Client: How do you cover a mostly helical surface where alanines, valines and leucines lie among tyrosines and charged groups? The binder has to bury the nonpolar parts without stranding the polar ones. My target is a CARD domain-containing protein, and my binder is an antibody Fv.

Target: MGSVSTDSERAGAAQLVSAQSAPAPQSAVVRFVDDHRAELIQRVTLVEPIADALKHLIQDEAYSNIRAARTSQEKMRVLYQALHSGGPVLKAAFYTALYQKEPHLVQHLGAV

Starting design: VH: QVQLQESGPGLVAPSQSLSITCTVSGFSFDDSNFNWVRQPPGKGLEWLGMIEDDGDPKYNSALKSRLSISKDNSKSQVFLKMNSLHTDDTARYYCARDLANVMAYWGQGTTVTVSS VL: DIVLTQSPASLSASVGETVTITCRASGNSRGFLAWYQQKQGKSPQLLVYYADFLLDGVPSRFSGSGSGTQYSLKINSLQPDDFGSYYCQHFFGTTTFGGGTKLEIK

The predicted pose of the binder on its target:
Amino acid sequence: MGSVSTDSERAGAAQLVSAQSAPAPQSAVVRFVDDHRAELIQRVTLVEPIADALKHLIQDEAYSNIRAARTSQEKMRVLYQALHSGGPVLKAAFYTALYQKEPHLVQHLGAV
Amino acid sequence: QVQLQESGPGLVAPSQSLSITCTVSGFSFDDSNFNWVRQPPGKGLEWLGMIEDDGDPKYNSALKSRLSISKDNSKSQVFLKMNSLHTDDTARYYCARDLANVMAYWGQGTTVTVSS
Amino acid sequence: DIVLTQSPASLSASVGETVTITCRASGNSRGFLAWYQQKQGKSPQLLVYYADFLLDGVPSRFSGSGSGTQYSLKINSLQPDDFGSYYCQHFFGTTTFGGGTKLEIK
């Protein structure tokens, strides 16, 4: 609501994004999630526990699709579709869940 | 919109128990995590504990022996119980809902005074 | 458990000044740090998530920074509405608040 700029009209950013006239600076956590997409899809095995930790932030259909996928790689691809739609707050929550469930992988990739 | 409202006893005698209810509206209660935080007069914030969406509580280790956190999904309510009250437990008690692991939504809090 | 030490404990400043509040962690917080503002008589409000990510609706004159054990909240060009108390919070593993910084009008 109000006189927000075109960059602040993005639905995913409107929930917790702070800047009204410009997009929030990309945090190191969001950069980590975006930059390591391919490696995380291949290496994360505890996808369902991570998705469970995010359940309050993702739509029920996305959550169900993650659980229904057959392989960890397929589950991760579905999860990343949800992350893209959910924007930077969901990506930050994913980083927290990832660090909780797969801390050695996160540390290996260069934890924030 | 998201609203949290704490309701408590106001005045309680030492050695008795405190019970506070947080009534929640404006979102899906069952899928949410909730925290309890207190603030003594003129002092800082102290985390007391939380309850996860599956009903699993976590507590501040210094207070764990006196605390119990539970919820009722059918009433959209979160409960805090604290036993063996001392005058040092005088504080404003808040409930807060997590968003992405931080307390994004807070109630107005309820003041509890522990005094004879 | 992570212990958070805020400094200064209190601070007087004039409208238009720039202030910096610090939060030191007893161990590496790994950026799992948030900042809250509490105006007198009100509930705390989240300002900053993950050390440097401002919540929607927070003015851009606020900024968070830091890593490891050292974190800061900077407020440029103070407004009357900015006076109150500020708390940092660590939120991974254990949940801990700093002792707070009271920002008063000079």

Consultant: We can compare each mutant with the parent, meaning the best design so far. Structures and binding outcomes alike are computer predictions, not measurements. H: and L: mark the binder's heavy and light chains, and unprefixed residues are the target's. Numbering is sequential along each chain, with no antibody scheme.

Client: Is L:D56I predicted to let the binder engage the target more strongly?

Consultant: No, far less strongly. L:Asp56, in CDR-L2, has no lasting contact with the target, yet with isoleucine there the binder cannot be placed reliably. The contacts don't explain this. Aspartate stays.

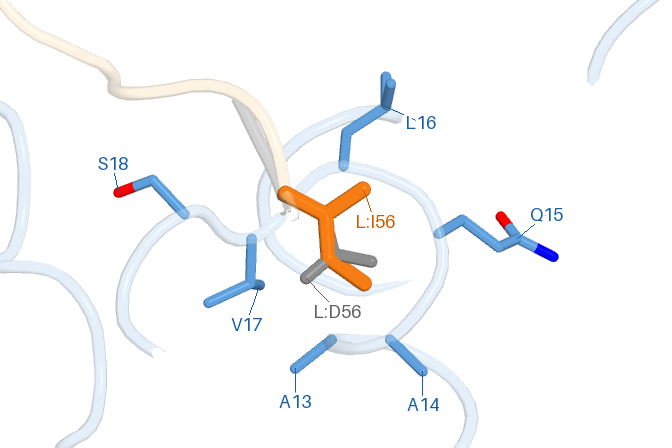
L:D56I laid onto the parent's pose near target residues Ala13 to Ser18, with the old side chain gray, the new one orange and the target blue. These views use one predicted model apiece and draw its polar contacts as dashes; a bond that most other predictions lack is treated as absent in the text.

Client: Does H:N101I leave the predicted affinity intact?

Consultant: No, it drops sharply. H:Asn101, in CDR-H3, rests against Thr96, while the mutant has no dependable binding position. Isoleucine branches close to the backbone and may be the wrong shape here. The parent stands.

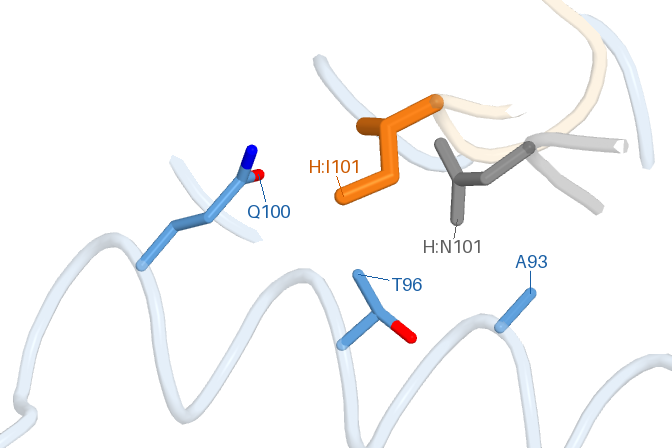
H:N101I beside target Ala93, Thr96 and Gln100.

Client: If H:N101F were made, would the binder lose grip?

Consultant: No, its modelled grip would tighten. Where asparagine meets only Thr96, phenylalanine lies across Ala93, Thr96 and Ala97. Small alanine side chains probably leave a shallow nonpolar patch that a flat ring can cover. This mutant becomes the parent.

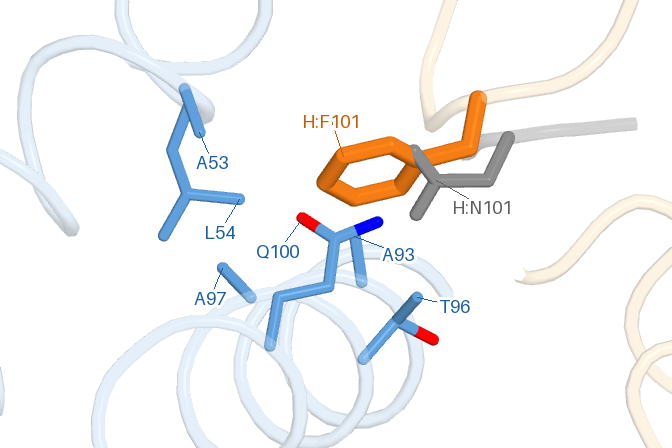
H:N101F among target Ala53, Leu54, Ala93, Thr96, Ala97 and Gln100.

Client: With H:D31N, would you call the result a stronger or weaker binder?

Consultant: Neither; it is predicted to be comparable. H:Asp31, in CDR-H1, leans on His56, and asparagine just grazes Lys55 and His56. The negative charge seems to contribute little, and the edit is not kept.

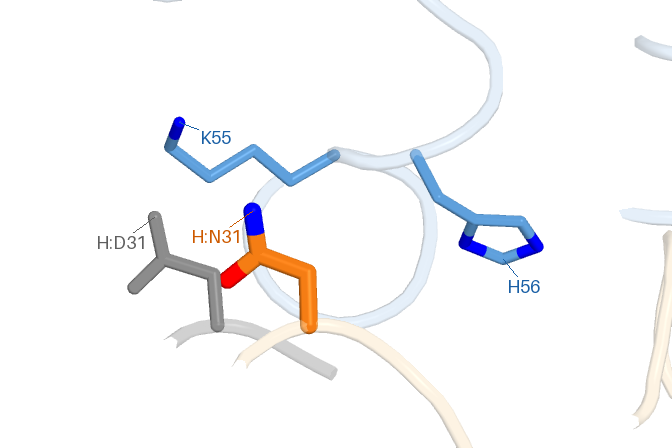
H:D31N beside target Lys55 and His56.

Client: Will H:F101L make the binder engage more strongly?

Consultant: No, far less strongly in the prediction. The ring covers Ala93, Thr96 and Ala97, whereas leucine gives no trustworthy bound arrangement. Since isoleucine also fares badly, hydrophobicity alone seems insufficient, and the ring's breadth probably matters. Phenylalanine stays.

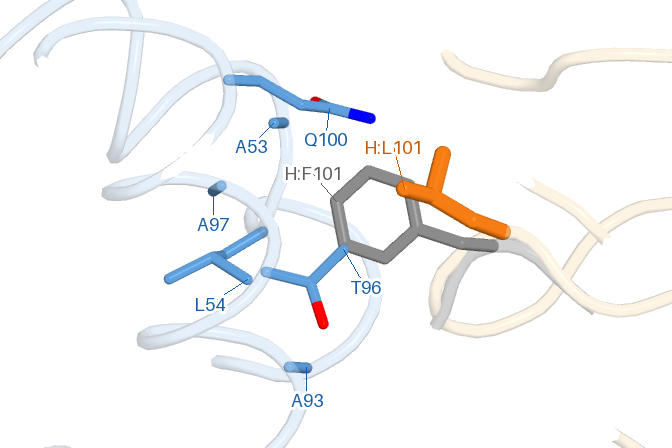
H:F101L laid onto the parent's pose, near target Ala53, Ala93, Thr96 and Ala97.

Client: Does affinity survive L:Y50G intact?

Consultant: No, computed affinity drops. L:Tyr50, in CDR-L2, sits against Val29 and Ala92. Glycine keeps no consistent contact, and the binder shifts. Removing the side chain presumably uncovers that nonpolar surface, so the parent keeps tyrosine.

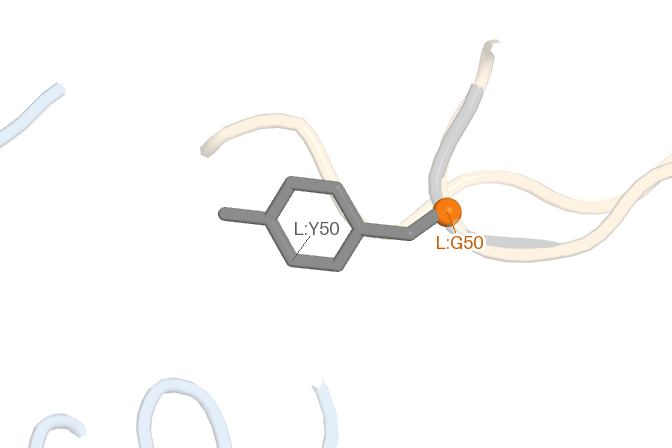
L:Y50G with the parent laid onto the new pose, and no target residue near enough to draw.

Client: Would the H:L99Y mutant lose its grip on the target?

Consultant: No, its predicted grip would tighten greatly. H:Leu99, in CDR-H3, touches Leu57. Tyrosine keeps that contact and also reaches Val89, while the backbone of neighbouring H:Ala100 gains a hydrogen bond to His56. The longer aromatic side chain plausibly bridges the two hydrophobic residues and helps seat the loop. This is the new parent.

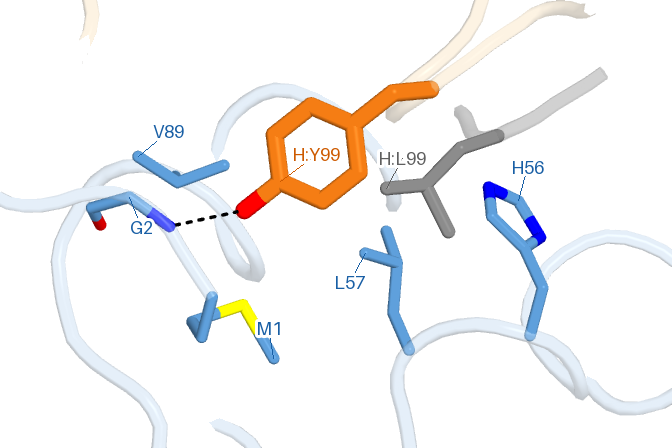
H:L99Y with target His56, Leu57 and Val89.

Client: Would L:G93N give a stronger or weaker binder?

Consultant: Neither; expected binding is much as before. The binder moves, but neither glycine nor asparagine at this CDR-L3 position holds a contact with the target. The parent is unchanged.

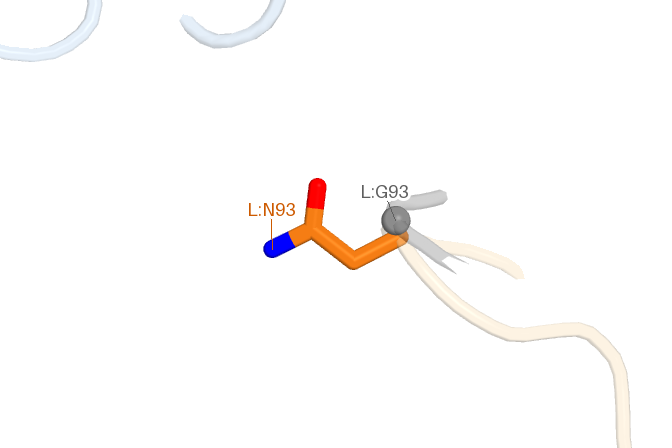
L:G93N, with no target residue close enough to show.

Client: Will L:Y50W let it engage the target more strongly?

Consultant: No, less strongly, as modelled. In this parent, tyrosine touches Ala92 and hydrogen-bonds to Thr96. Tryptophan does both and adds Ala93, but the binder repositions: H:Ala100 gains contact with Leu57 while H:Tyr99 loses Val89. The larger ring may be accommodated at the expense of the fit elsewhere. Tyrosine stays.

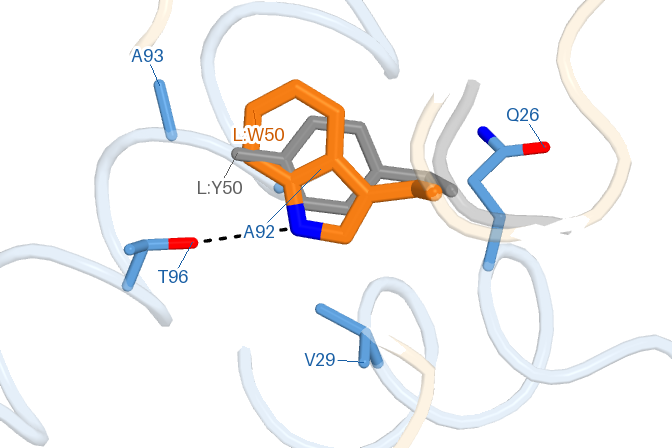
L:Y50W near target Val29, Ala92, Ala93 and Thr96.

Client: Does L:Y50L preserve affinity?

Consultant: No, predicted affinity falls. Leucine meets Val29 and Ala92, but its side chain cannot hydrogen-bond to Thr96. As the binder shifts, L:Tyr49 trades Val89 for Ala92, L:Asp52 gains a hydrogen bond to Ser27, and L:Phe92 loses Thr96. Taken with glycine and tryptophan, this suggests that both tyrosine's size and its polar tip suit the spot. The edit is dropped.

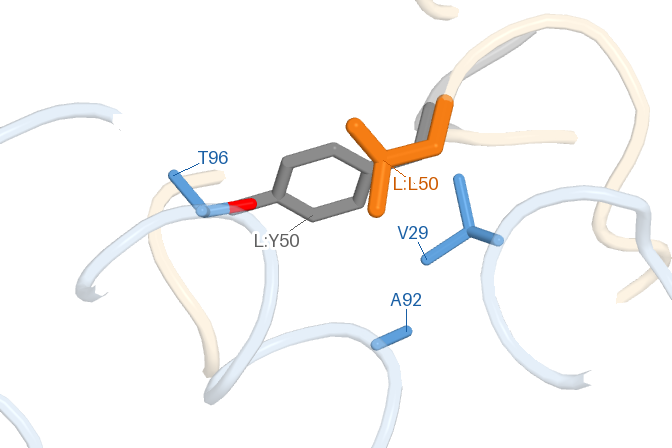
L:Y50L with the parent laid onto the new pose, beside target Val29, Ala92 and Thr96.

Client: If H:D31Q were made, would the grip loosen?

Consultant: No, the computed grip stays about the same. Aspartate lies against Lys55 in this parent, and glutamine only brushes Lys55 and His56. Elsewhere, L:Arg30 gains a backbone hydrogen bond to Tyr95, without evident benefit. The parent stands.

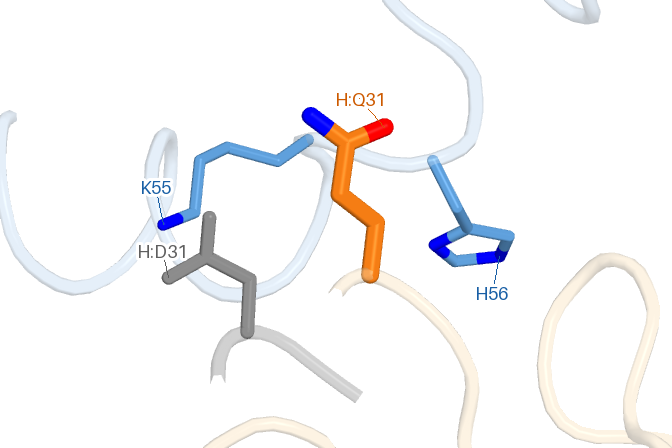
H:D31Q next to target Lys55 and His56.

Client: And would you call L:R30H stronger or weaker?

Consultant: Stronger, by prediction. L:Arg30, in CDR-L1, simply rests on Tyr99. Histidine touches Tyr99 and Ala111, hydrogen-bonds to Tyr99 and the backbone of Val112, and bonds through its own backbone to Tyr95. L:Asp52 also gains a hydrogen bond to Ser27. A compact ring that can both donate and accept hydrogen bonds probably suits this corner better than long, flexible arginine. The edit is carried forward.

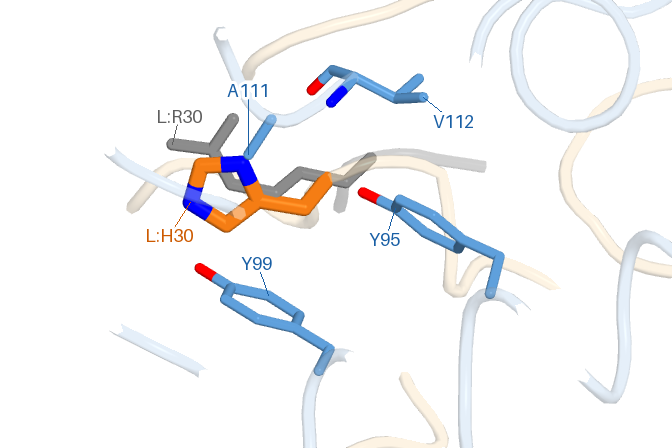
L:R30H among target Tyr95, Tyr99, Ala111 and Val112.

Client: On this new parent, will H:D31N strengthen engagement?

Consultant: No, it is expected to bind about as strongly. Aspartate now only skims Lys55 and His56, and asparagine settles against His56. That closer contact brings no clear advantage, so aspartate remains.

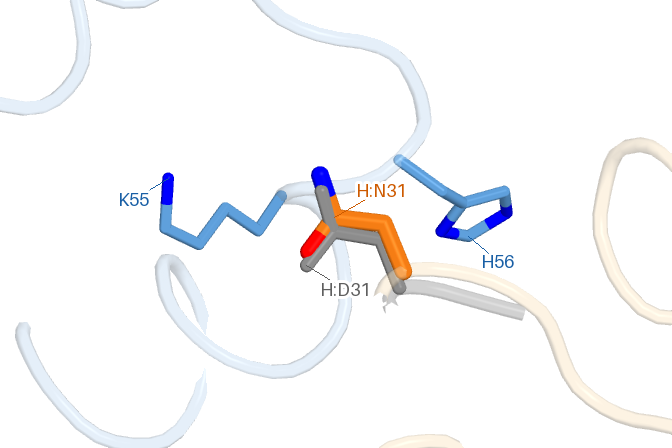
H:D31N alongside target Lys55 and His56.

Client: Does H:D31E leave affinity intact?

Consultant: Yes, predicted affinity is intact. The longer glutamate replaces glancing contacts at Lys55 and His56 with a salt bridge to Lys55. The cost of taking water from both charges may offset their attraction. The edit is not adopted.

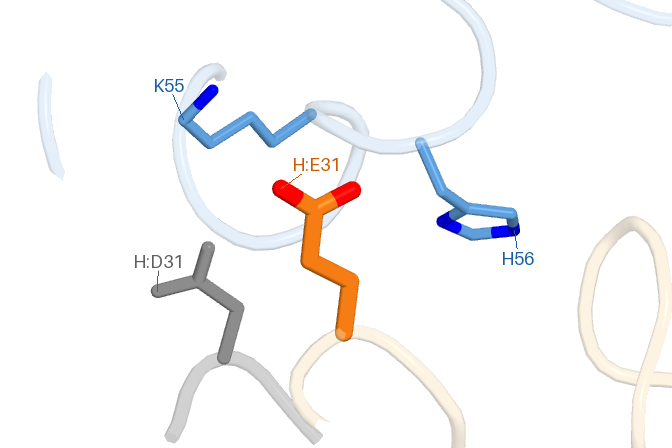
H:D31E with target Lys55 and His56.

Client: Would L:F53W cost the binder some grip?

Consultant: Yes, its modelled grip would loosen greatly. L:Phe53, in CDR-L2, nestles among Ser27, Val30, Pro88, Val89 and Ala92. Tryptophan loses Ala92 while keeping the rest, and H:Phe101 loses Ala53. The bulkier ring may sit poorly in this hollow, though such modest contact changes only partly explain so large a drop. Phenylalanine stays.

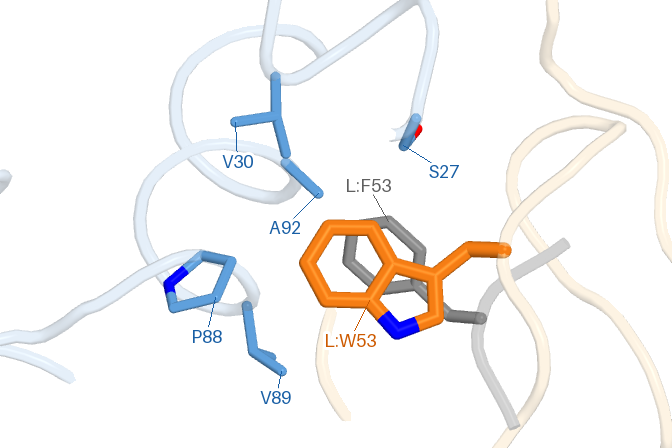
L:F53W among target Ser27, Val30, Pro88, Val89 and Ala92.

Client: Which design comes out best overall?

Consultant: The one carrying H:N101F, H:L99Y and L:R30H. It is predicted to bind far better than the starting design, and its interface is modelled with confidence.

Final design: VH: QVQLQESGPGLVAPSQSLSITCTVSGFSFDDSNFNWVRQPPGKGLEWLGMIEDDGDPKYNSALKSRLSISKDNSKSQVFLKMNSLHTDDTARYYCARDYAFVMAYWGQGTTVTVSS VL: DIVLTQSPASLSASVGETVTITCRASGNSHGFLAWYQQKQGKSPQLLVYYADFLLDGVPSRFSGSGSGTQYSLKINSLQPDDFGSYYCQHFFGTTTFGGGTKLEIK

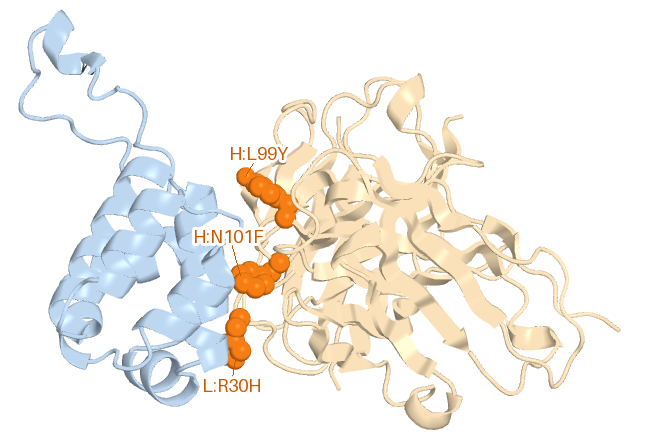
The whole final complex, with the target pale blue, the binder pale orange and the side chains that differ from the start as orange spheres.

Client: So what does this target want from a binder?

Consultant: The predictions favor aromatic rings sized to each patch. In CDR-H3, that means H:Tyr99 spanning Leu57 and Val89, and H:Phe101 covering Ala53, Ala93 and Thr96. In CDR-L2, they favor L:Phe53 in the hollow by Pro88, and L:Tyr50 against Val29 and Ala92 with a hydrogen bond to Thr96. Around Tyr99, they favor a compact hydrogen-bonding ring, L:His30. L:Phe32 and L:Phe92 also contact Tyr99, while framework L:Tyr49 meets Val89 and L:Asp52 bonds to Ser27, though no mutant tests those positions.

The predictions argue against branched aliphatic side chains in place of H:Phe101, tryptophan at L:Tyr50 or L:Phe53, glycine or leucine at L:Tyr50, and isoleucine at L:Asp56, despite that residue's lack of steady contact. They show little to gain from polar swaps at H:Asp31 or asparagine at L:Gly93.